Engineer: The target is an archaeal thioredoxin, with this sequence: MADVNDDNFKEEVTEKSEEMPVLVDFWAPWCPPCLMLAPVLEEAVEEFKNKLLLIKANTNECRITSNEYKVSAIPNVKLFKNGKVISEFLGFKTKEQIIKWLKEKL

The starting minibinder has this sequence: DEESEEERLFRRKFRRFLRRLRRAAENNGDPPPEGFDEESVEGIVGDRELFLRFLELMYEFYRKNGYERNAEIAREMIEEVRAEEQ

A model of the two together, with the target as the first chain:
């Protein structure tokens, strides 16, 4: 729901991931697979309500961060825990695939 | 990982689609896709309905922004995929 940028990424993702896992959706407005993924990702994350935070990072507004985390293709979804990326995926996935992935990683 | 015949077909269609879009960008100043490549469509090229939806979104984007050549390229690919429906 909330979007981050290069100025607040550390506070909103890295630091918050020390209290609760943070799922970051790296996307762009001109990216149809990203637009297709967003509602599916939101639905999947609702099954983890209160156990997982979903944050969106528009790569046009997060260029420094995207480079730092090696985001070369989108959509790229990264799972942060304790300040670190512990897992990620590229491209589109179904709600069921995302839920399975999260259950395996959390 | 063994790729299905359908996935191979749509991946080839996607590559051709990108090539045509890039050529159009060179001629008309349309924006090229940034960070948008074969990896971006990994979960899409294996599913005909998802691939069509992806193409329809591309078409809508180009039409909305006045990129007529790119919209035509997307529409042509949509028609091609629909004509191959079995």
């Amino acid at each position: 729901m909330a979007d981050v940028n290069d100025d607040n990424f550390k506070e909103e993702v890295t630091e918050k991931s020390e209290e609760m896992p943070v799922l970051v959706d790296f996307w762009a407005p001109w990216c149809p697979p990203c637009l297709m993924l967003a509602p599916v990702l939101e639905e999947a994350v609702e099954e983890f309500k209160n156990k997982l935070l979903l944050i969106k990072a528009n790569t046009n507004e997060c260029r420094i961060t995207s480079n730092e985390y090696k985001v070369s293709a989108i959509p790229n979804v990264k799972l942060f825990k304790n300040g670190k990326v512990i897992s990620e995926f590229l491209g589109f996935k179904t709600k069921e695939q995302i839920i399975k992935w999260l259950k395996e990683k959390l | 990982d063994e790729e299905s015949e359908e996935e191979r077909l749509f991946r080839r269609k996607f590559r051709r689609f990108l090539r045509r879009l890039r050529r159009a960008a060179e001629n008309n100043g349309d924006p090229p896709p940034e960070g948008f490549d074969e990896e971006s469509v990994e979960g899409i090229v294996g599913d005909r309905e998802l691939f069509l939806r992806f193409l329809e979104l591309m078409y809508e984007f180009y039409r909305k922004n006045g990129y007529e050549r790119n919209a035509e390229i997307a529409r042509e690919m949509i028609e091609e995929v629909r004509a191959e429906e079995q």

Where do they meet?

Analyst: Around the target's W30, the helical residues P32, P33, L35 and M36, the loop from V71 to P75, and L90 to F92. A long binder loop runs across this site, while the binder's second helix lays mostly hydrophobic side chains against it. All structures and outcomes here come from computation, not from laboratory measurement.

Engineer: Each round starts from the best design so far, the parent sequence. What does K13F/D37N do?

Analyst: Computed binding stays about level, so neither change is kept. Binder position 13, in the first helix, makes no lasting target contact with either side chain. In the loop, D37 grazes the target's A73, and N37 only brushes S72 and A73. The binder's E42 gains a backbone hydrogen bond with target F92, to no evident benefit.

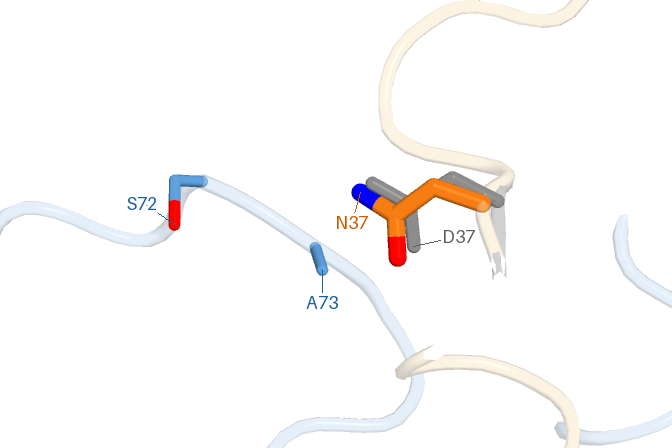
D37N is shown beside target S72 and A73, with the old side chain in gray, the new one in orange and target residues in blue. Dashes in these pictures mark polar contacts in a single prediction; only those that persist from model to model count as bonds in the text.

Engineer: What about P33L/G35F/L50G?

Analyst: It is predicted to bind worse, and has no reliable placement on the target. In the parent, the binder's P33 skims target W30, G35 lies close to W30 and S72 through I74, and L50 rests on M36 and F92. Glycine removes that last hydrophobic contact, while the other changes may reshape the loop. Any of them could be responsible.

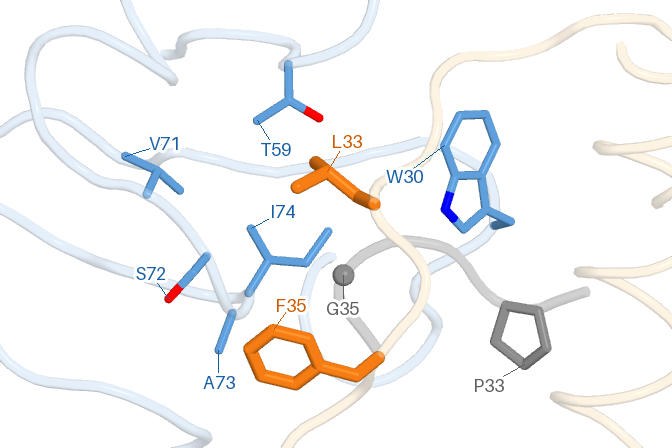
G35F and P33L are shown with target W30, T59 and V71 through I74.

Engineer: How does F36Y/M77I fare?

Analyst: The pair is predicted to be harmless but no real help, and the parent stays. The binder's F36 sits against target P33, and tyrosine keeps that contact while extending to C31 and P32, so the added hydroxyl seems tolerated. Position 77, in the third helix, stays off the target. A new backbone hydrogen bond joins binder S40 to target F92.

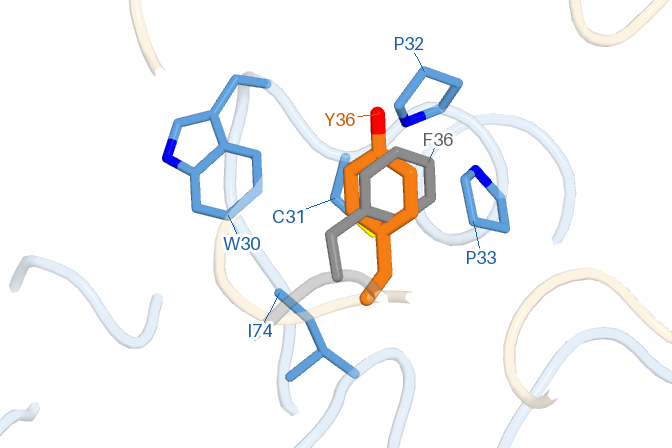
F36Y is shown with target W30 through P33 and I74.

Engineer: And G35Y/I44K?

Analyst: The modelled interaction gets weaker, leaving no dependable pose. The binder's I44 normally nestles among target P33, M36 and F92, a nonpolar patch that would offer little to a charged lysine. Tyrosine also adds a large ring where G35 lay close to the target, so the blame cannot be assigned.

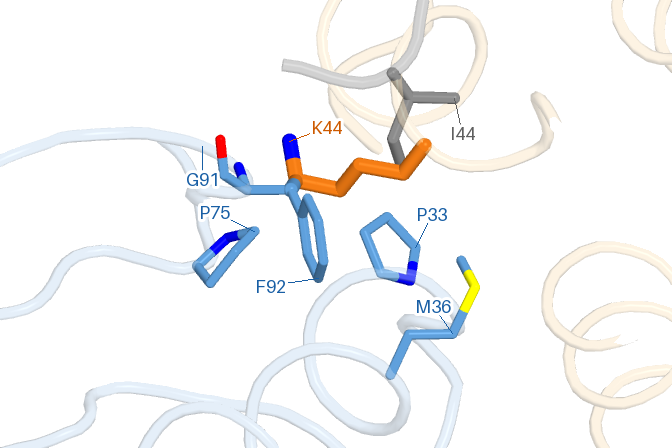
I44K is shown among target P33, M36, P75, G91 and F92.

Engineer: What happens with F36M/S40T/F54S?

Analyst: Computed binding goes down, and the new contacts are too uncertain to read. The binder loses both the F36 ring on target P33 and the F54 ring on P32 and P33. Aromatic rings pack well against prolines, which may explain the drop. Threonine could also disturb the hydrogen bond from binder S40 to the target's I74 backbone.

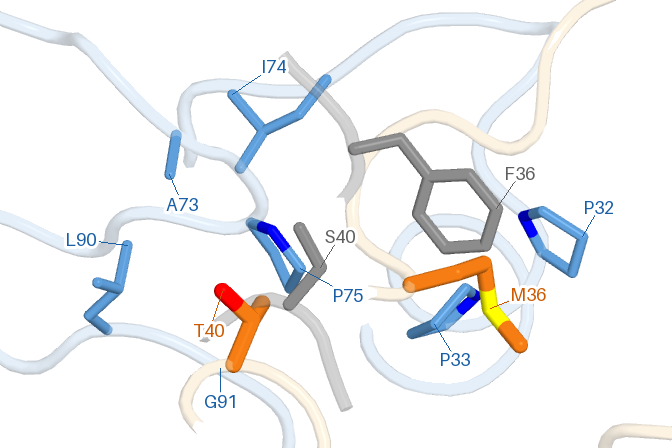
S40T and F36M are shown with target P32, P33, A73 through P75, L90 and G91.

Engineer: What does I44F/F61W give?

Analyst: A design predicted to bind worse, without a trustworthy pose. Both changes stay hydrophobic but add bulk, where binder I44 meets target P33, M36 and F92 and where F61, in the second helix, meets W30. One or both spots may lack room.

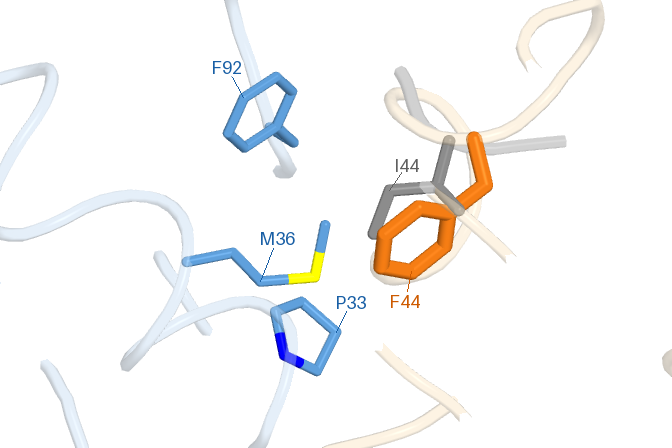
I44F is overlaid on the parent's pose beside target P33, M36 and F92.

Engineer: How about I44K/L50K?

Analyst: These changes are predicted to be harmful, and no convincing complex emerges. The binder's I44 and L50 both cover target M36 and F92. Burying lysines there would probably strip water from their charges with little compensation.

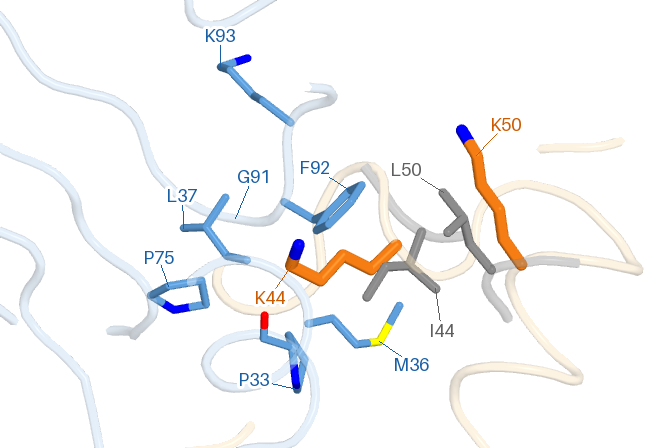
I44K and L50K are overlaid on the parent's pose near target P33, M36, L37, P75 and G91 through K93.

Engineer: And E39P/I44F?

Analyst: Computed binding falls, with the pose unresolved. The binder's E39 lay against target L90, and proline both shortens that reach and constrains the loop backbone. Phenylalanine again replaces I44 on the nonpolar patch. Its presence in another weaker variant casts suspicion on it, although it is never tested alone.

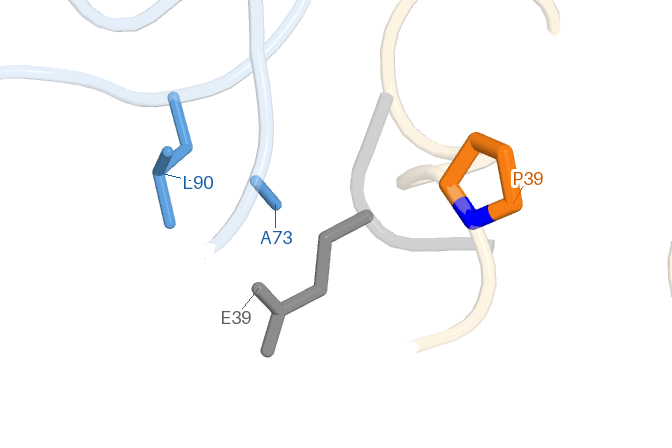
E39P is overlaid on the parent's pose beside target A73 and L90.

Engineer: What comes of V41T/L50I?

Analyst: The modelled interaction weakens, and the binder's placement becomes uncertain. Its V41 only grazed target P33, while L50 lay on M36 and F92. Threonine adds polarity and isoleucine moves a branch nearer the backbone, but the contacts do not explain why such modest changes matter.

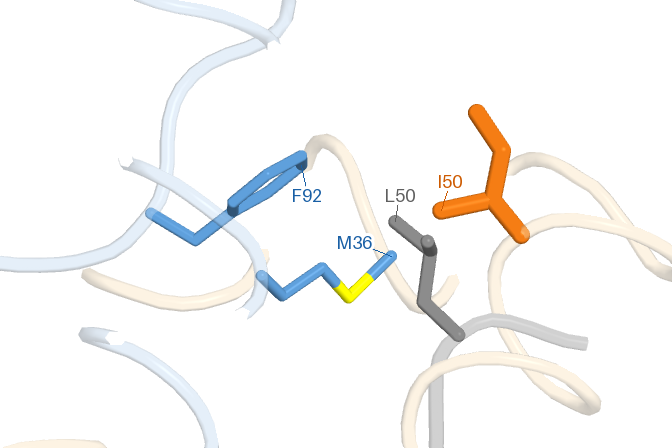
L50I is shown with target M36 and F92.

Engineer: What is the result for R53K/M58S?

Analyst: Computed binding goes up sharply, and this becomes the parent sequence. Both changes lie in the binder's second helix. K53 rests on target M36 as arginine did, while S58 hardly reaches the P32 that methionine lay against. Binder E42 gains a backbone hydrogen bond with target F92, and E34 eases off W30. Smaller side chains may let the binder settle better, but that bond also appeared with K13F/D37N, so the contacts leave the size of the gain unexplained.

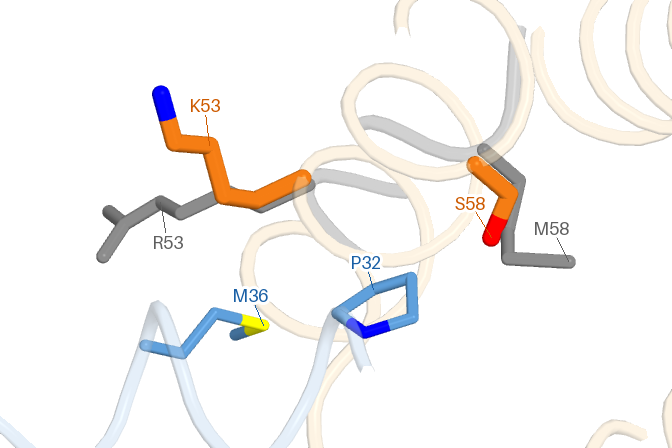
R53K and M58S are shown with target P32 and M36.

Engineer: From that parent, what does D37M/V41P do?

Analyst: It is predicted to bind far worse, with no credible pose. Binder D37 and V41 only skimmed target A73 and P33, respectively, so little direct contact is at stake. The cause may be loop shape, since proline restricts the backbone and removes a hydrogen bond donor.

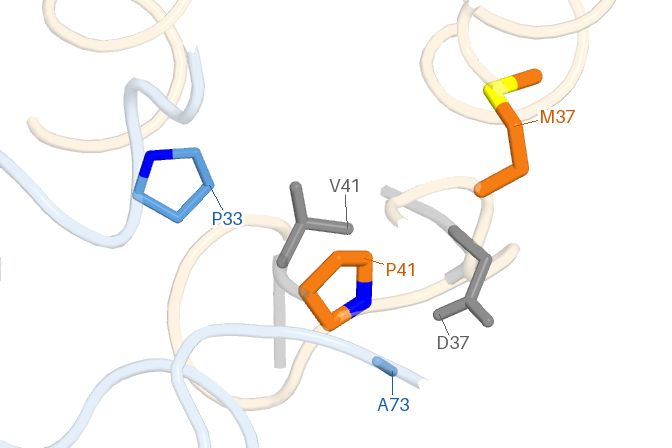
V41P and D37M are overlaid on the parent's pose near target P33 and A73.

Engineer: And E34K/E39K/F54L?

Analyst: The modelled interaction gets weaker. Binder position 34 shifts from grazing target W30 to grazing I74, K39 touches A73 as well as L90, and L54 adds M36 to P32 and P33. However, the binder's E42 loses its backbone bond with target F92, and I44 leaves P33. The local additions may come at the cost of the loop's seating.

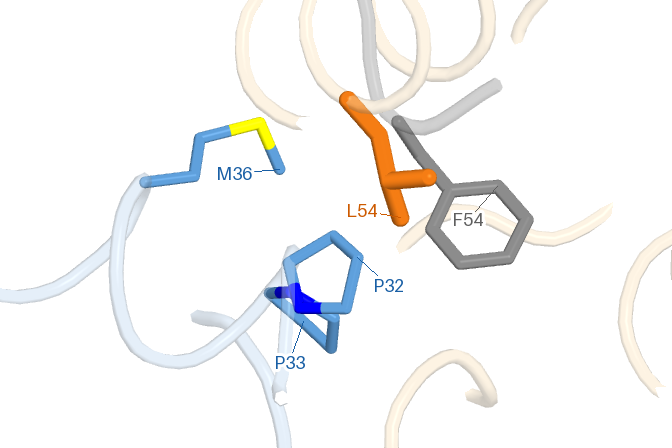
F54L is shown with target P32, P33 and M36.

Engineer: How does G35N/F61L turn out?

Analyst: It is predicted to bind better, and both changes carry forward. Binder N35 retains glycine's backbone hydrogen bond with target I74, adds a bond to the S72 backbone, and lies against both residues. Asparagine's amide suits such exposed backbone. L61 keeps target W30 and reaches L35, which binder L57 now meets too. Binder E34 also forms a salt bridge with target R63, while L50 leaves M36. Either change could account for the gain.

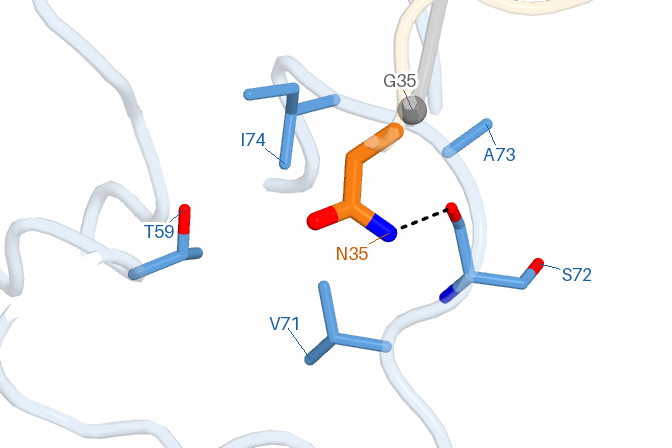
G35N is shown with target T59 and V71 through I74.

Engineer: What about E26R/D37N/N65R?

Analyst: Computed binding rises, making this the new parent sequence. Binder N37 hydrogen bonds to the target's S72 backbone, where aspartate merely grazed A73. R65 lies on target W30, as N65 did, and position 26 remains off the target. The E34 salt bridge and N35's packing on S72 are lost. D37N brought no gain alongside K13F, so any benefit may depend on its new neighbours, or the arginines may be responsible.

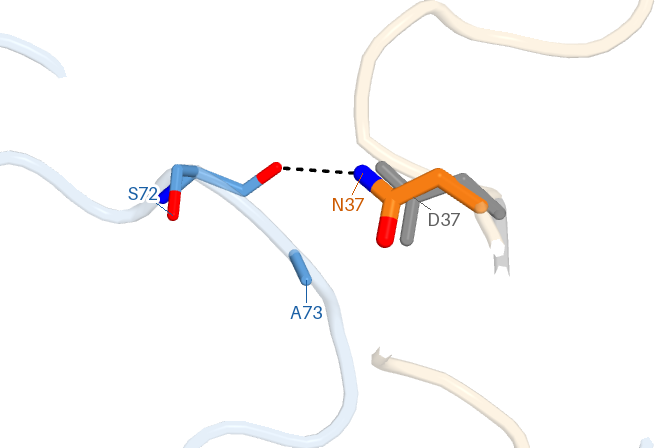
D37N is shown beside target S72 and A73.

Engineer: And V41M/L61F?

Analyst: The modelled interaction gets much weaker. Binder M41 sits more firmly on target P33 than valine did, but F61 meets only W30, whereas leucine also reached P32 and L35. The binder's P33 comes off target W30, N35 comes off A73, and N37 loses its bond to S72. This suggests leucine fits better at 61, though methionine may be what disturbs the loop.

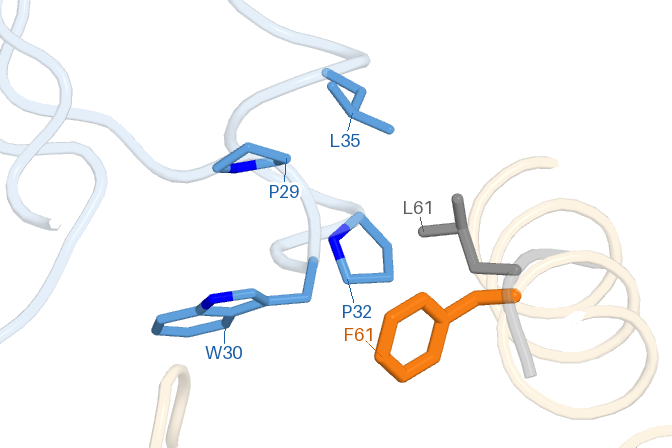
L61F is shown with target P29, W30, P32 and L35.

Engineer: What does N37S/L50V/L61V do?

Analyst: Computed binding drops steeply. Binder S37 loses the bond to target S72 and just brushes A73. V50 gives up F92 and only skims M36, while V61 scarcely reaches W30 and L35. Each new side chain is shorter and appears to fall short of its partner.

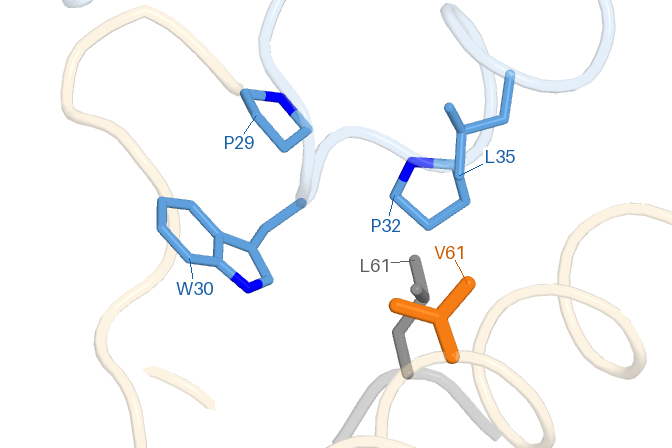
L61V is shown with target P29, W30, P32 and L35.

Engineer: Which design is best overall?

Analyst: The one carrying E26R/G35N/D37N/R53K/M58S/F61L/N65R. It is predicted to bind far better than the start, with a confidently modelled interface. Its sequence is: DEESEEERLFRRKFRRFLRRLRRAARNNGDPPPENFNEESVEGIVGDRELFLKFLELSYELYRKRGYERNAEIAREMIEEVRAEEQ

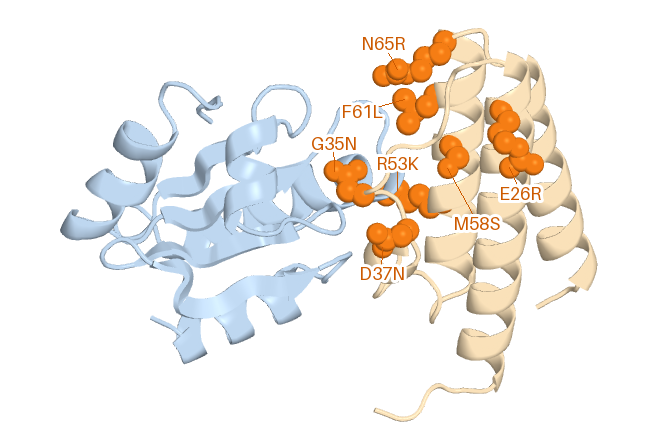
The final complex shows the target in pale blue, the binder in pale orange and the changed side chains as orange spheres.

Engineer: So what does this target want from a binder?

Analyst: The predictions favor hydrophobic cover beside hydrogen bonds to exposed backbone, although the changes came in groups, so individual preferences are inferred. On the binder, that means an aromatic ring at 36 and phenylalanine at 54 over the target's prolines, I44 and L50 at the patch around F92, and leucines at 57 and 61 against P32 and L35. Binder P33, L61 and R65 cover target W30, K53 lies on M36, and a small serine suffices at 58.

In the binder loop, they favor asparagines at 35 and 37 and serine at 40 along the target's S72 to I74 backbone, with E39 against L90 and E42's backbone paired with F92. They disfavor variants with lysine at 44 or 50, large rings at 35 or 44, proline at 39 or 41, or side chains smaller than leucine at 50 and 61.